The target, an Hpt domain-containing protein from a Rhodobiaceae bacterium: MAQAALKHDYEEPAQGATPGVANHSDGRQIDLVHLARQTLGDVNLEREVLSLFVVQSQVYLLRLQAAETPADWKRAAHTIKGSARGIGAWPLAEAAEAAETLQGKMHDLAHRDTVDLLLRRVSETNACIRQYFDEKTV

The starting minibinder, 89 residues long: MSEEERVKREIRRQKKRIVRIFKRAFERVERAGSEAEMIRIEDESVDEAFEVNDKLNSRHPEYVPLSGGFLILILQLLLRKQIRRRRRR

The two are predicted to dock like this:
């Protein structure tokens, strides 16, 4: 696992596609081309990383909801963004980037709306992960 | 040296920094005296690694898919497995 990760330290830019471009009409919350490129098609690695993401996204959401300072809020949002980008969950990463840059008083309406959006994006991403696992077992 | 080559070199350097962060994290978890300390080590290491990675991403957003985001997840997975082994001891 560590050796495979080190092998991936250099990759070509994706042709034609840009990160963060929403393509929600065709259903996937995870860029499967990105994921396949990162894992070189190793299904077991995909399962382990995606399973880690499902668990950790809940932890990061709890930290975001519990944040009482702008620094703690930004840190939690930043980690959600980075994790989402890692698996190619671009819609979630975009929402997390907006959360990271949010200004204003903690717990105001904008912060609460942002938590609601991120809860929904994480739920959608995790549902996509479950569907992806189901497709691979058939 | 082209701009593309320069950015890709920068990506490689940032990934090496990420690997060093986690090498230290593996050592720290091995010496940790409690589960709470191991969790703090993981959290700090993940946060630092994403911060390093994002500095590059902010300058070169078109290269985000090639950056170290997935590498961080792999290293976090490995650290988590070490923590689980320590829990059982």

The site lay across the target's helices. Small residues, Gly82, Ser83 and Gly86, sat beside the hydrophobic Val49 and Leu52, with charged groups such as Glu48, Arg63, Lys81 and Arg85 around them. The binder approached mainly with its second and third helices and the loop between them. All structures were computer models, and every effect on binding was predicted from them, not measured.

Each trial altered the incumbent, the best design so far, and was compared with it. Replaced residues always belong to the binder, and the partners they touch to the target.

Trial 1 was F50L/K81M. Phe50, in the second helix, lay against Thr79, Gly82 and Ser83 and made a backbone hydrogen bond to His78, while the binder's Lys81 formed a salt bridge with Glu48. Predicted binding was greatly reduced. The variant could not be placed reliably on the target, so the loss of the ring and the loss of the charge could not be told apart.

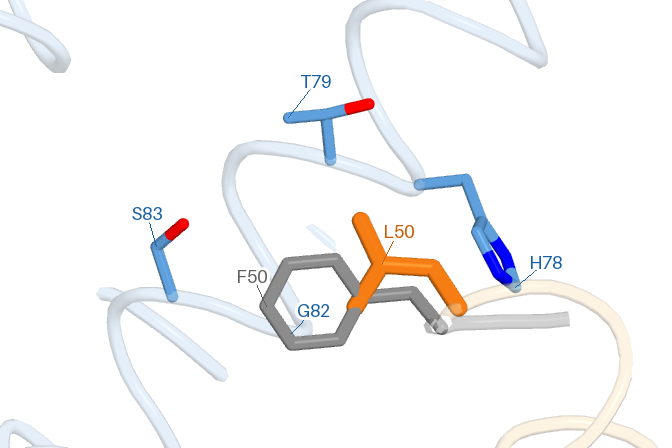
F50L beside target His78, Thr79, Gly82 and Ser83, with the old side chain gray, the new one orange and target residues blue. Dashes in these pictures mark polar contacts in a single prediction; the text counts only contacts that most of the models share.

Trial 2 combined R12F/L73F. Arg12, in the first helix, only grazed Tyr10; Leu73, in the third, rested on Val49, Ser83 and Gly86. The variant came out far behind in the prediction. Phe12 found no steady partner. Phe73 additionally reached Leu52, Phe53 and Ile87, but the binder shifted and its Asp47 left Arg75. The ring may have been too bulky, gaining neighbors at the expense of the overall fit.

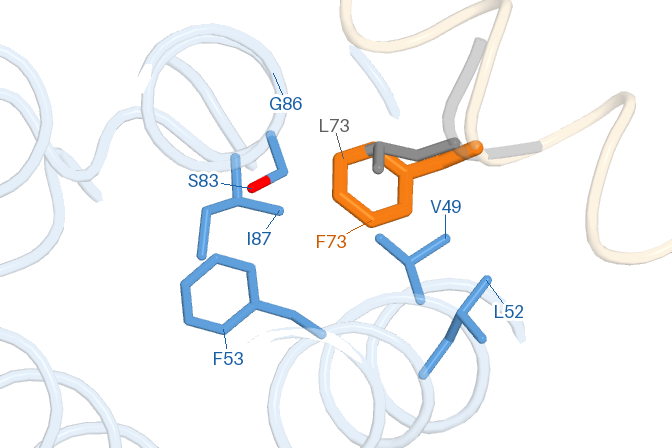
L73F with target Val49, Leu52, Phe53, Ser83, Gly86 and Ile87.

In trial 3, D43K/E51S/F70H changed Asp43, which paired with Arg63; Glu51, which made a backbone hydrogen bond to His78; and Phe70, which covered Gln38, Thr39, Val49 and Gly86. The set was expected to hurt badly. No trustworthy binding arrangement emerged. A lysine facing an arginine and a more polar ring at 70 were both plausible causes.

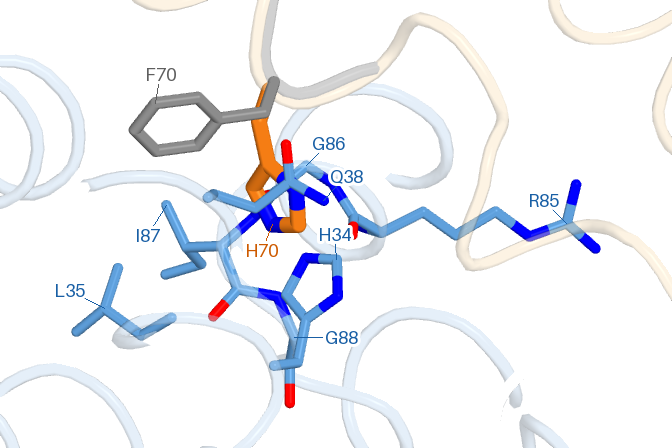
F70H laid onto the earlier pose, near target Leu35, Gln38, Arg85 and Gly86.

Trial 4, L66D/F70I, replaced the loop's Leu66, which touched Pro13, along with Phe70. It was far inferior by the score. Asp66 lay against Arg85, and Ile70 kept Gln38 and Gly86 but missed Thr39 and Val49. The binder moved, and its second helix lost bonds to His78, Thr79 and Lys81. A branched side chain was probably a poor stand-in for the broad ring.

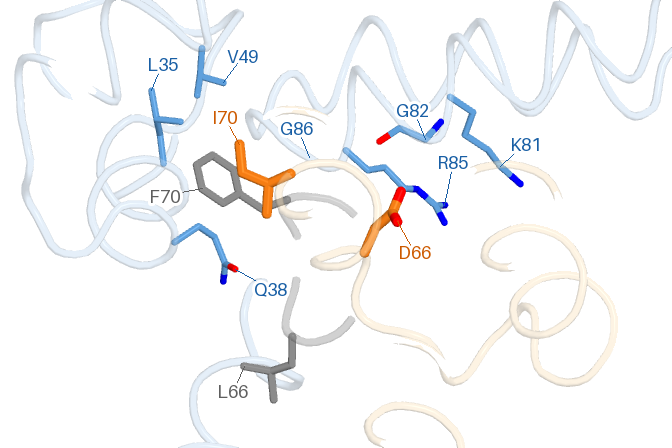
F70I and L66D near target Gln38, Val49, Arg85 and Gly86.

Trial 5 applied E51Y/F70H to the glutamate beside His78 and the ring over Gln38 and Val49. These replacements were predicted to impair binding severely. Tyr51 preserved the backbone bond, and His70 kept its predecessor's partners except Thr39. The binder's Ile74 lost Leu45, though new contacts appeared near the target's N terminus. Histidine may have been too polar for this patch, but the tyrosine could also have contributed.

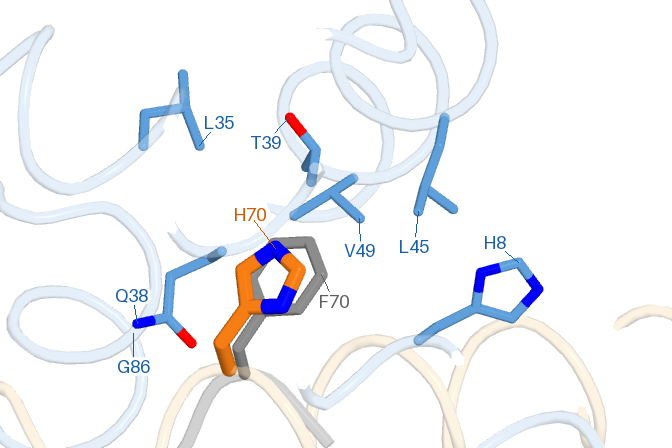
F70H with target Gln38, Thr39, Leu45, Val49 and Gly86.

Trial 6 was D43Y/F50L, involving Arg63's salt-bridge partner and the ring over Gly82 and Ser83. The pair came out behind in the prediction. Tyr43 leaned on Arg63 without a charge to offer, while Leu50 held Thr79 and Gly82 but lost Ser83 and the His78 bond. The binder's Arg80 also lost its hydrogen bond to Gln56. Weaker charge pairing and thinner coverage could each have mattered.

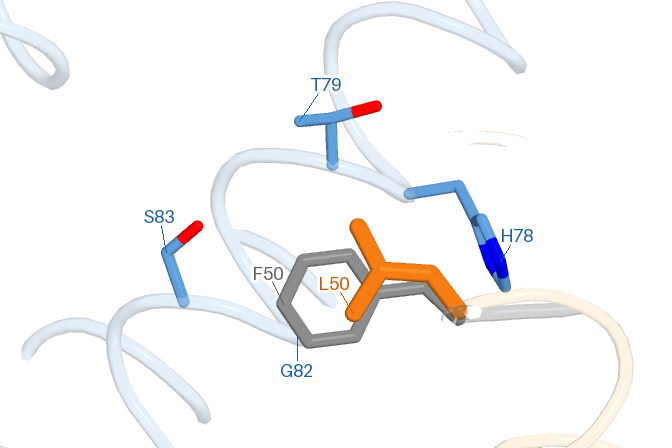
F50L with target His78, Thr79, Gly82 and Ser83.

Trial 7 tested K8Y/L66E. Lys8, in the first helix, brushed Glu12, and Leu66 sat against Pro13. Predicted binding was improved, and this became the incumbent. Tyr8 only skimmed Gln15 and Glu66 had no consistent partner, so the contacts did not explain the gain. Glutamate might simply have suited an exposed loop better than leucine.

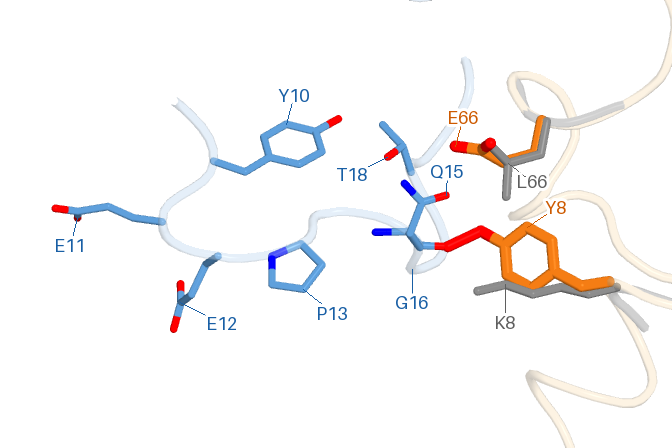
K8Y and L66E near target Glu12, Pro13 and Gln15.

Trial 8 made three replacements in the second helix, D43Q/D54L/N57Y. Asp43 paired with Arg63, and Asn57 barely reached Arg85. Asp54 touched His78 and formed salt bridges with Lys81 and Arg85, despite the like charge of nearby Glu100. The combination was expected to hurt. Gln43 still touched Arg63, Leu54 met Lys74 and His78, and Tyr57 rested on His78. The binder shifted, its Asp47 trading Arg75 and Thr79 for Arg63. Removing two acids from a largely basic surface was the likely cost.

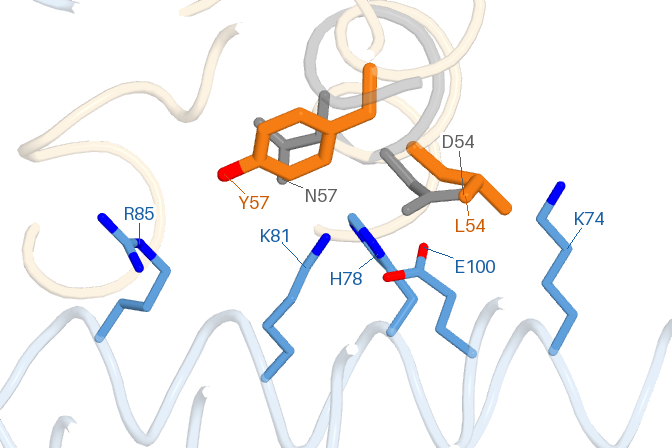
D54L and N57Y, with the old binder laid onto the new pose, near target Lys74, His78, Lys81, Arg85 and Glu100.

Trial 9 was K23E/V64I/P65A. Lys23 had no steady partner. In the loop, Val64 lay against Arg85 and Trp90, while Pro65 touched Gly20 and Trp90 and made a backbone hydrogen bond to Gln38. The variant was superior by the score and became the incumbent. Glu23 stayed free, Ile64 kept valine's partners, Ala65 kept Gln38 and Trp90, and the binder's Arg80 gained packing against Gln56. Removing proline may have let the loop settle, though no single replacement could be credited.

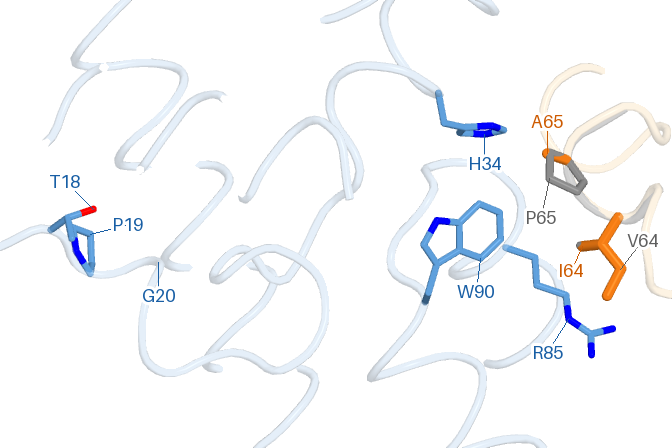
P65A and V64I near target Gly20, His34, Arg85 and Trp90.

Trial 10, E51R/I64V, reversed the charge of Glu51, now only in light contact with His78, and shortened the residue on Arg85 and Trp90. Predicted binding was essentially unchanged, and the incumbent stayed. Both positions kept their partners, although the binder's Arg80 no longer packed against Gln56. Unless the effects cancelled, valine served about as well as isoleucine, and the charge at 51 mattered little.

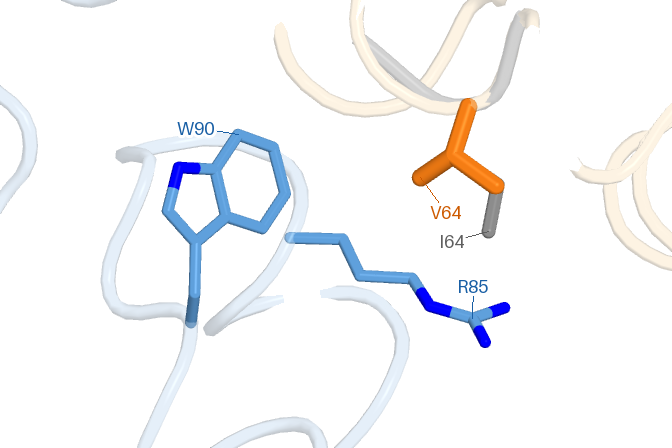
I64V, with the old binder laid onto the new pose, beside target Arg85 and Trp90.

Trial 11 paired E62P/F70G. Glu62, in the loop, had no regular partner, whereas Phe70 still spanned Gln38, Thr39, Val49 and Gly86. The prediction put the variant far behind. Pro62 made no lasting contact, Gly70 offered only a backbone hydrogen bond to Gln38, and the binder's Phe50 lost Ser83. Glycine presumably left the patch uncovered and may also have loosened the helix.

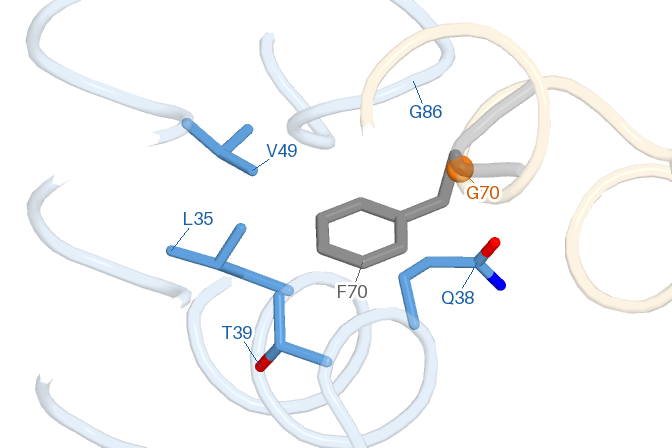
F70G with target Leu35, Gln38, Thr39, Val49 and Gly86.

In trial 12, E51R/E62P changed two peripheral glutamates, one grazing His78 and the other free. The pair was predicted to impair binding greatly. Arg51 sat near the like-charged Arg75, and Pro62 had no steady partner. The binder's Glu66 gained Trp90, but its Ile64 lost Arg85, Ala65 lost its Gln38 bond and Asp47 its Thr79 bond. Since E51R had seemed tolerable in trial 10, a loop distorted by proline was the stronger suspect.

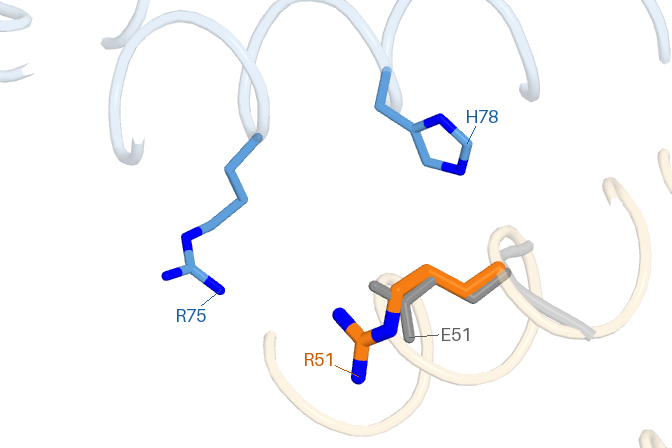
E51R, with the old binder laid onto the new pose, near target Arg75 and His78.

Trial 13, F50I/L73Q, altered the ring over Thr79, Gly82 and Ser83 and the leucine on Val49, Ser83 and Gly86. Predicted binding was reduced. Ile50 touched His78, Thr79 and Gly82, and Gln73 kept only Gly86, so neither covered Ser83. New contacts from the binder's first helix apparently did not make up for the lost hydrophobic packing.

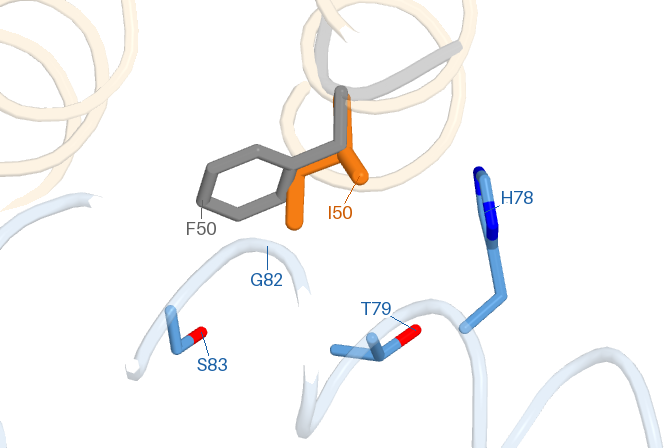
F50I, with the old binder laid onto the new pose, near target His78, Thr79, Gly82 and Ser83.

Trial 14 was F26M/E51R/F70G. Phe26 had no steady target contact, Glu51 brushed His78, and Phe70 occupied its patch by Gln38 and Val49. The result was inferior by the score. The binder shifted, with Met26 meeting Gln3 and Leu6, Arg51 still brushing His78, and Gly70 scarcely reaching Gln38 and Gly86. Again, contacts near the target's N terminus seemed a poor exchange for the ring.

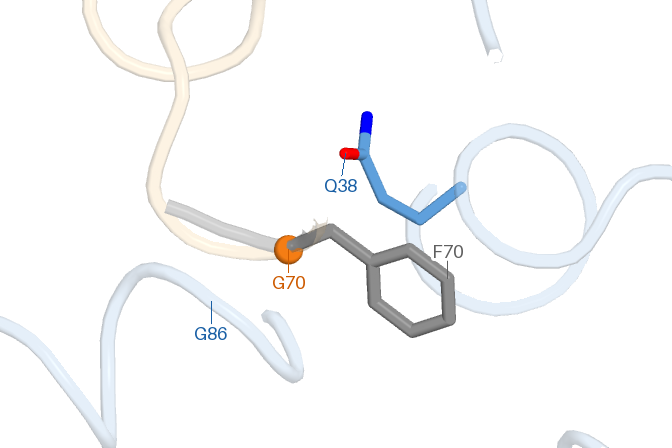
F70G, with the old binder laid onto the new pose, near target Gln38 and Gly86.

Trial 15 tested E42H/E51Q in the second helix, where Glu42 lacked a steady partner and Glu51 lightly touched His78. The variant came out about level in the prediction and was not adopted. His42 just reached Gln56 and Gln51 just reached His78. Both positions probably lay too far toward the edge for their acids to count.

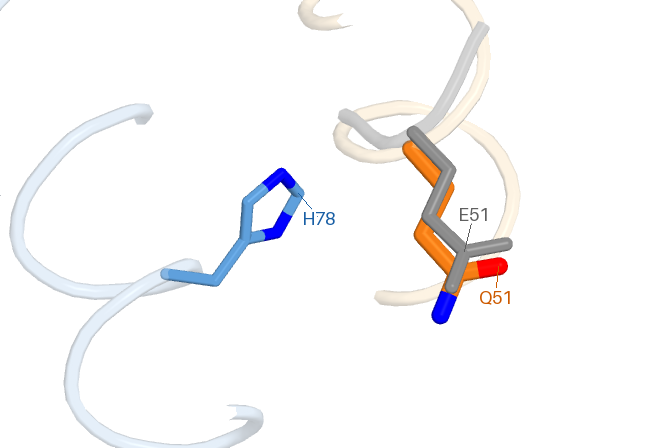
E51Q beside target His78.

Trial 16 combined F50K/A65L/Q76N. Phe50 lay over Gly82 and its neighbors, Ala65 bonded to Gln38 and touched Trp90, and Gln76 rested on Leu52. Together they were expected to hurt substantially. The modelling found no dependable placement. A charge in the ring's place was an obvious concern, but crowding in the loop or a shorter reach at 76 could not be excluded.

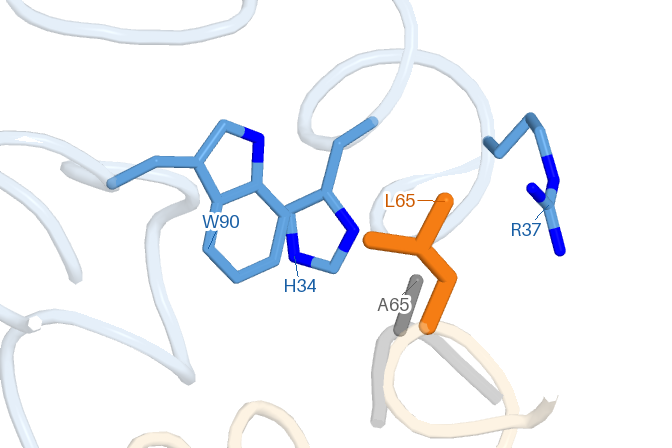
A65L laid onto the earlier pose, near target His34, Arg37 and Trp90.

Trial 17, E62P/F70G/Q76M, replaced the free loop glutamate, the ring over Gln38 and Val49, and the glutamine on Leu52. It was predicted to impair binding. Pro62 met Pro19 and made a backbone bond with Gly20, Met76 touched Leu52 and Gln56, and Gly70 hardly touched Gln38 and Gly86. The setback was smaller than in trial 11, so methionine may have offset some of the loss.

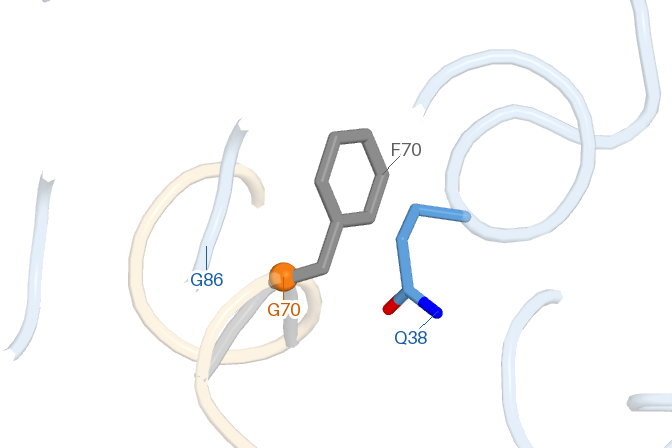
F70G, with the old binder laid onto the new pose, beside target Gln38 and Gly86.

Trial 18 was V46N/F50N/L77R. Val46 grazed Tyr60 and Thr79, Phe50 covered Thr79, Gly82 and Ser83, and Leu77 lay against Glu48. Predicted binding was sharply reduced. Asn46 only brushed Tyr60, and Asn50 kept the His78 backbone bond but none of the packing. Arg77 gained a salt bridge with Glu48, yet binder contacts with Thr79, Leu52 and Gln56 were lost. One new charge pair apparently could not replace a well-seated ring.

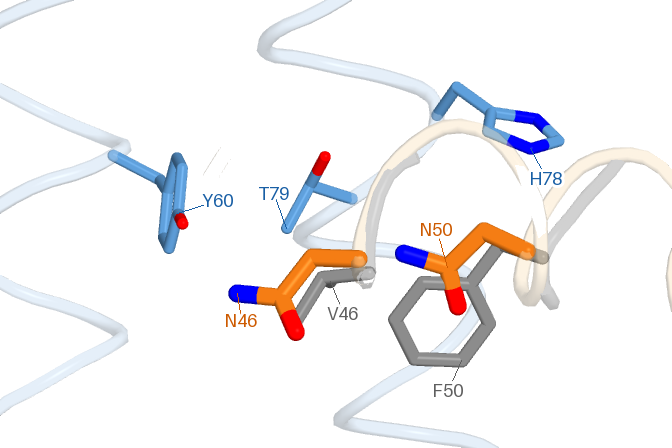
F50N and V46N, with the old binder laid onto the new pose, near target Tyr60, His78 and Thr79.

The best design overall came from trial 9 and carried K8Y/K23E/V64I/P65A/L66E: MSEEERVYREIRRQKKRIVRIFERAFERVERAGSEAEMIRIEDESVDEAFEVNDKLNSRHPEYIAESGGFLILILQLLLRKQIRRRRRR

It came out far ahead of the start in the prediction, with a confidently modelled interface in which its Glu66 formed a salt bridge with the target's Arg37.

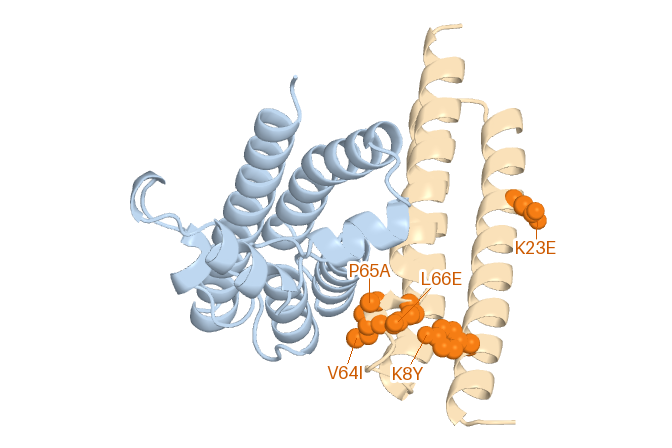
The final complex, with the target pale blue, the binder pale orange and side chains that differ from the start as orange spheres.

For this target, the predictions favored a hydrophobic center: binder Phe50 over Thr79, Gly82 and Ser83, Phe70 across Gln38, Thr39, Val49 and Gly86, and a medium-sized Leu73 on Val49, Ser83 and Gly86. Every variant that changed one of these fell behind, though always with other replacements present. Around that center, they favored keeping binder Asp43 and Asp54 opposite the target's Arg63, Lys81 and Arg85. Binder Asp47, by target Arg75 and Thr79, and Arg80, by target Gln56, were never replaced but often lost contacts in weaker designs.

In the binder's loop, the predictions favored valine or isoleucine at 64 and alanine at 65, both against the target's Trp90, with glutamate at 66. Positions 42 and 51 looked more forgiving. The changes to avoid were smaller or polar residues at 50 and 70, a bulky or polar one at 73, loss of the acids at 43 and 54, and probably proline at 62.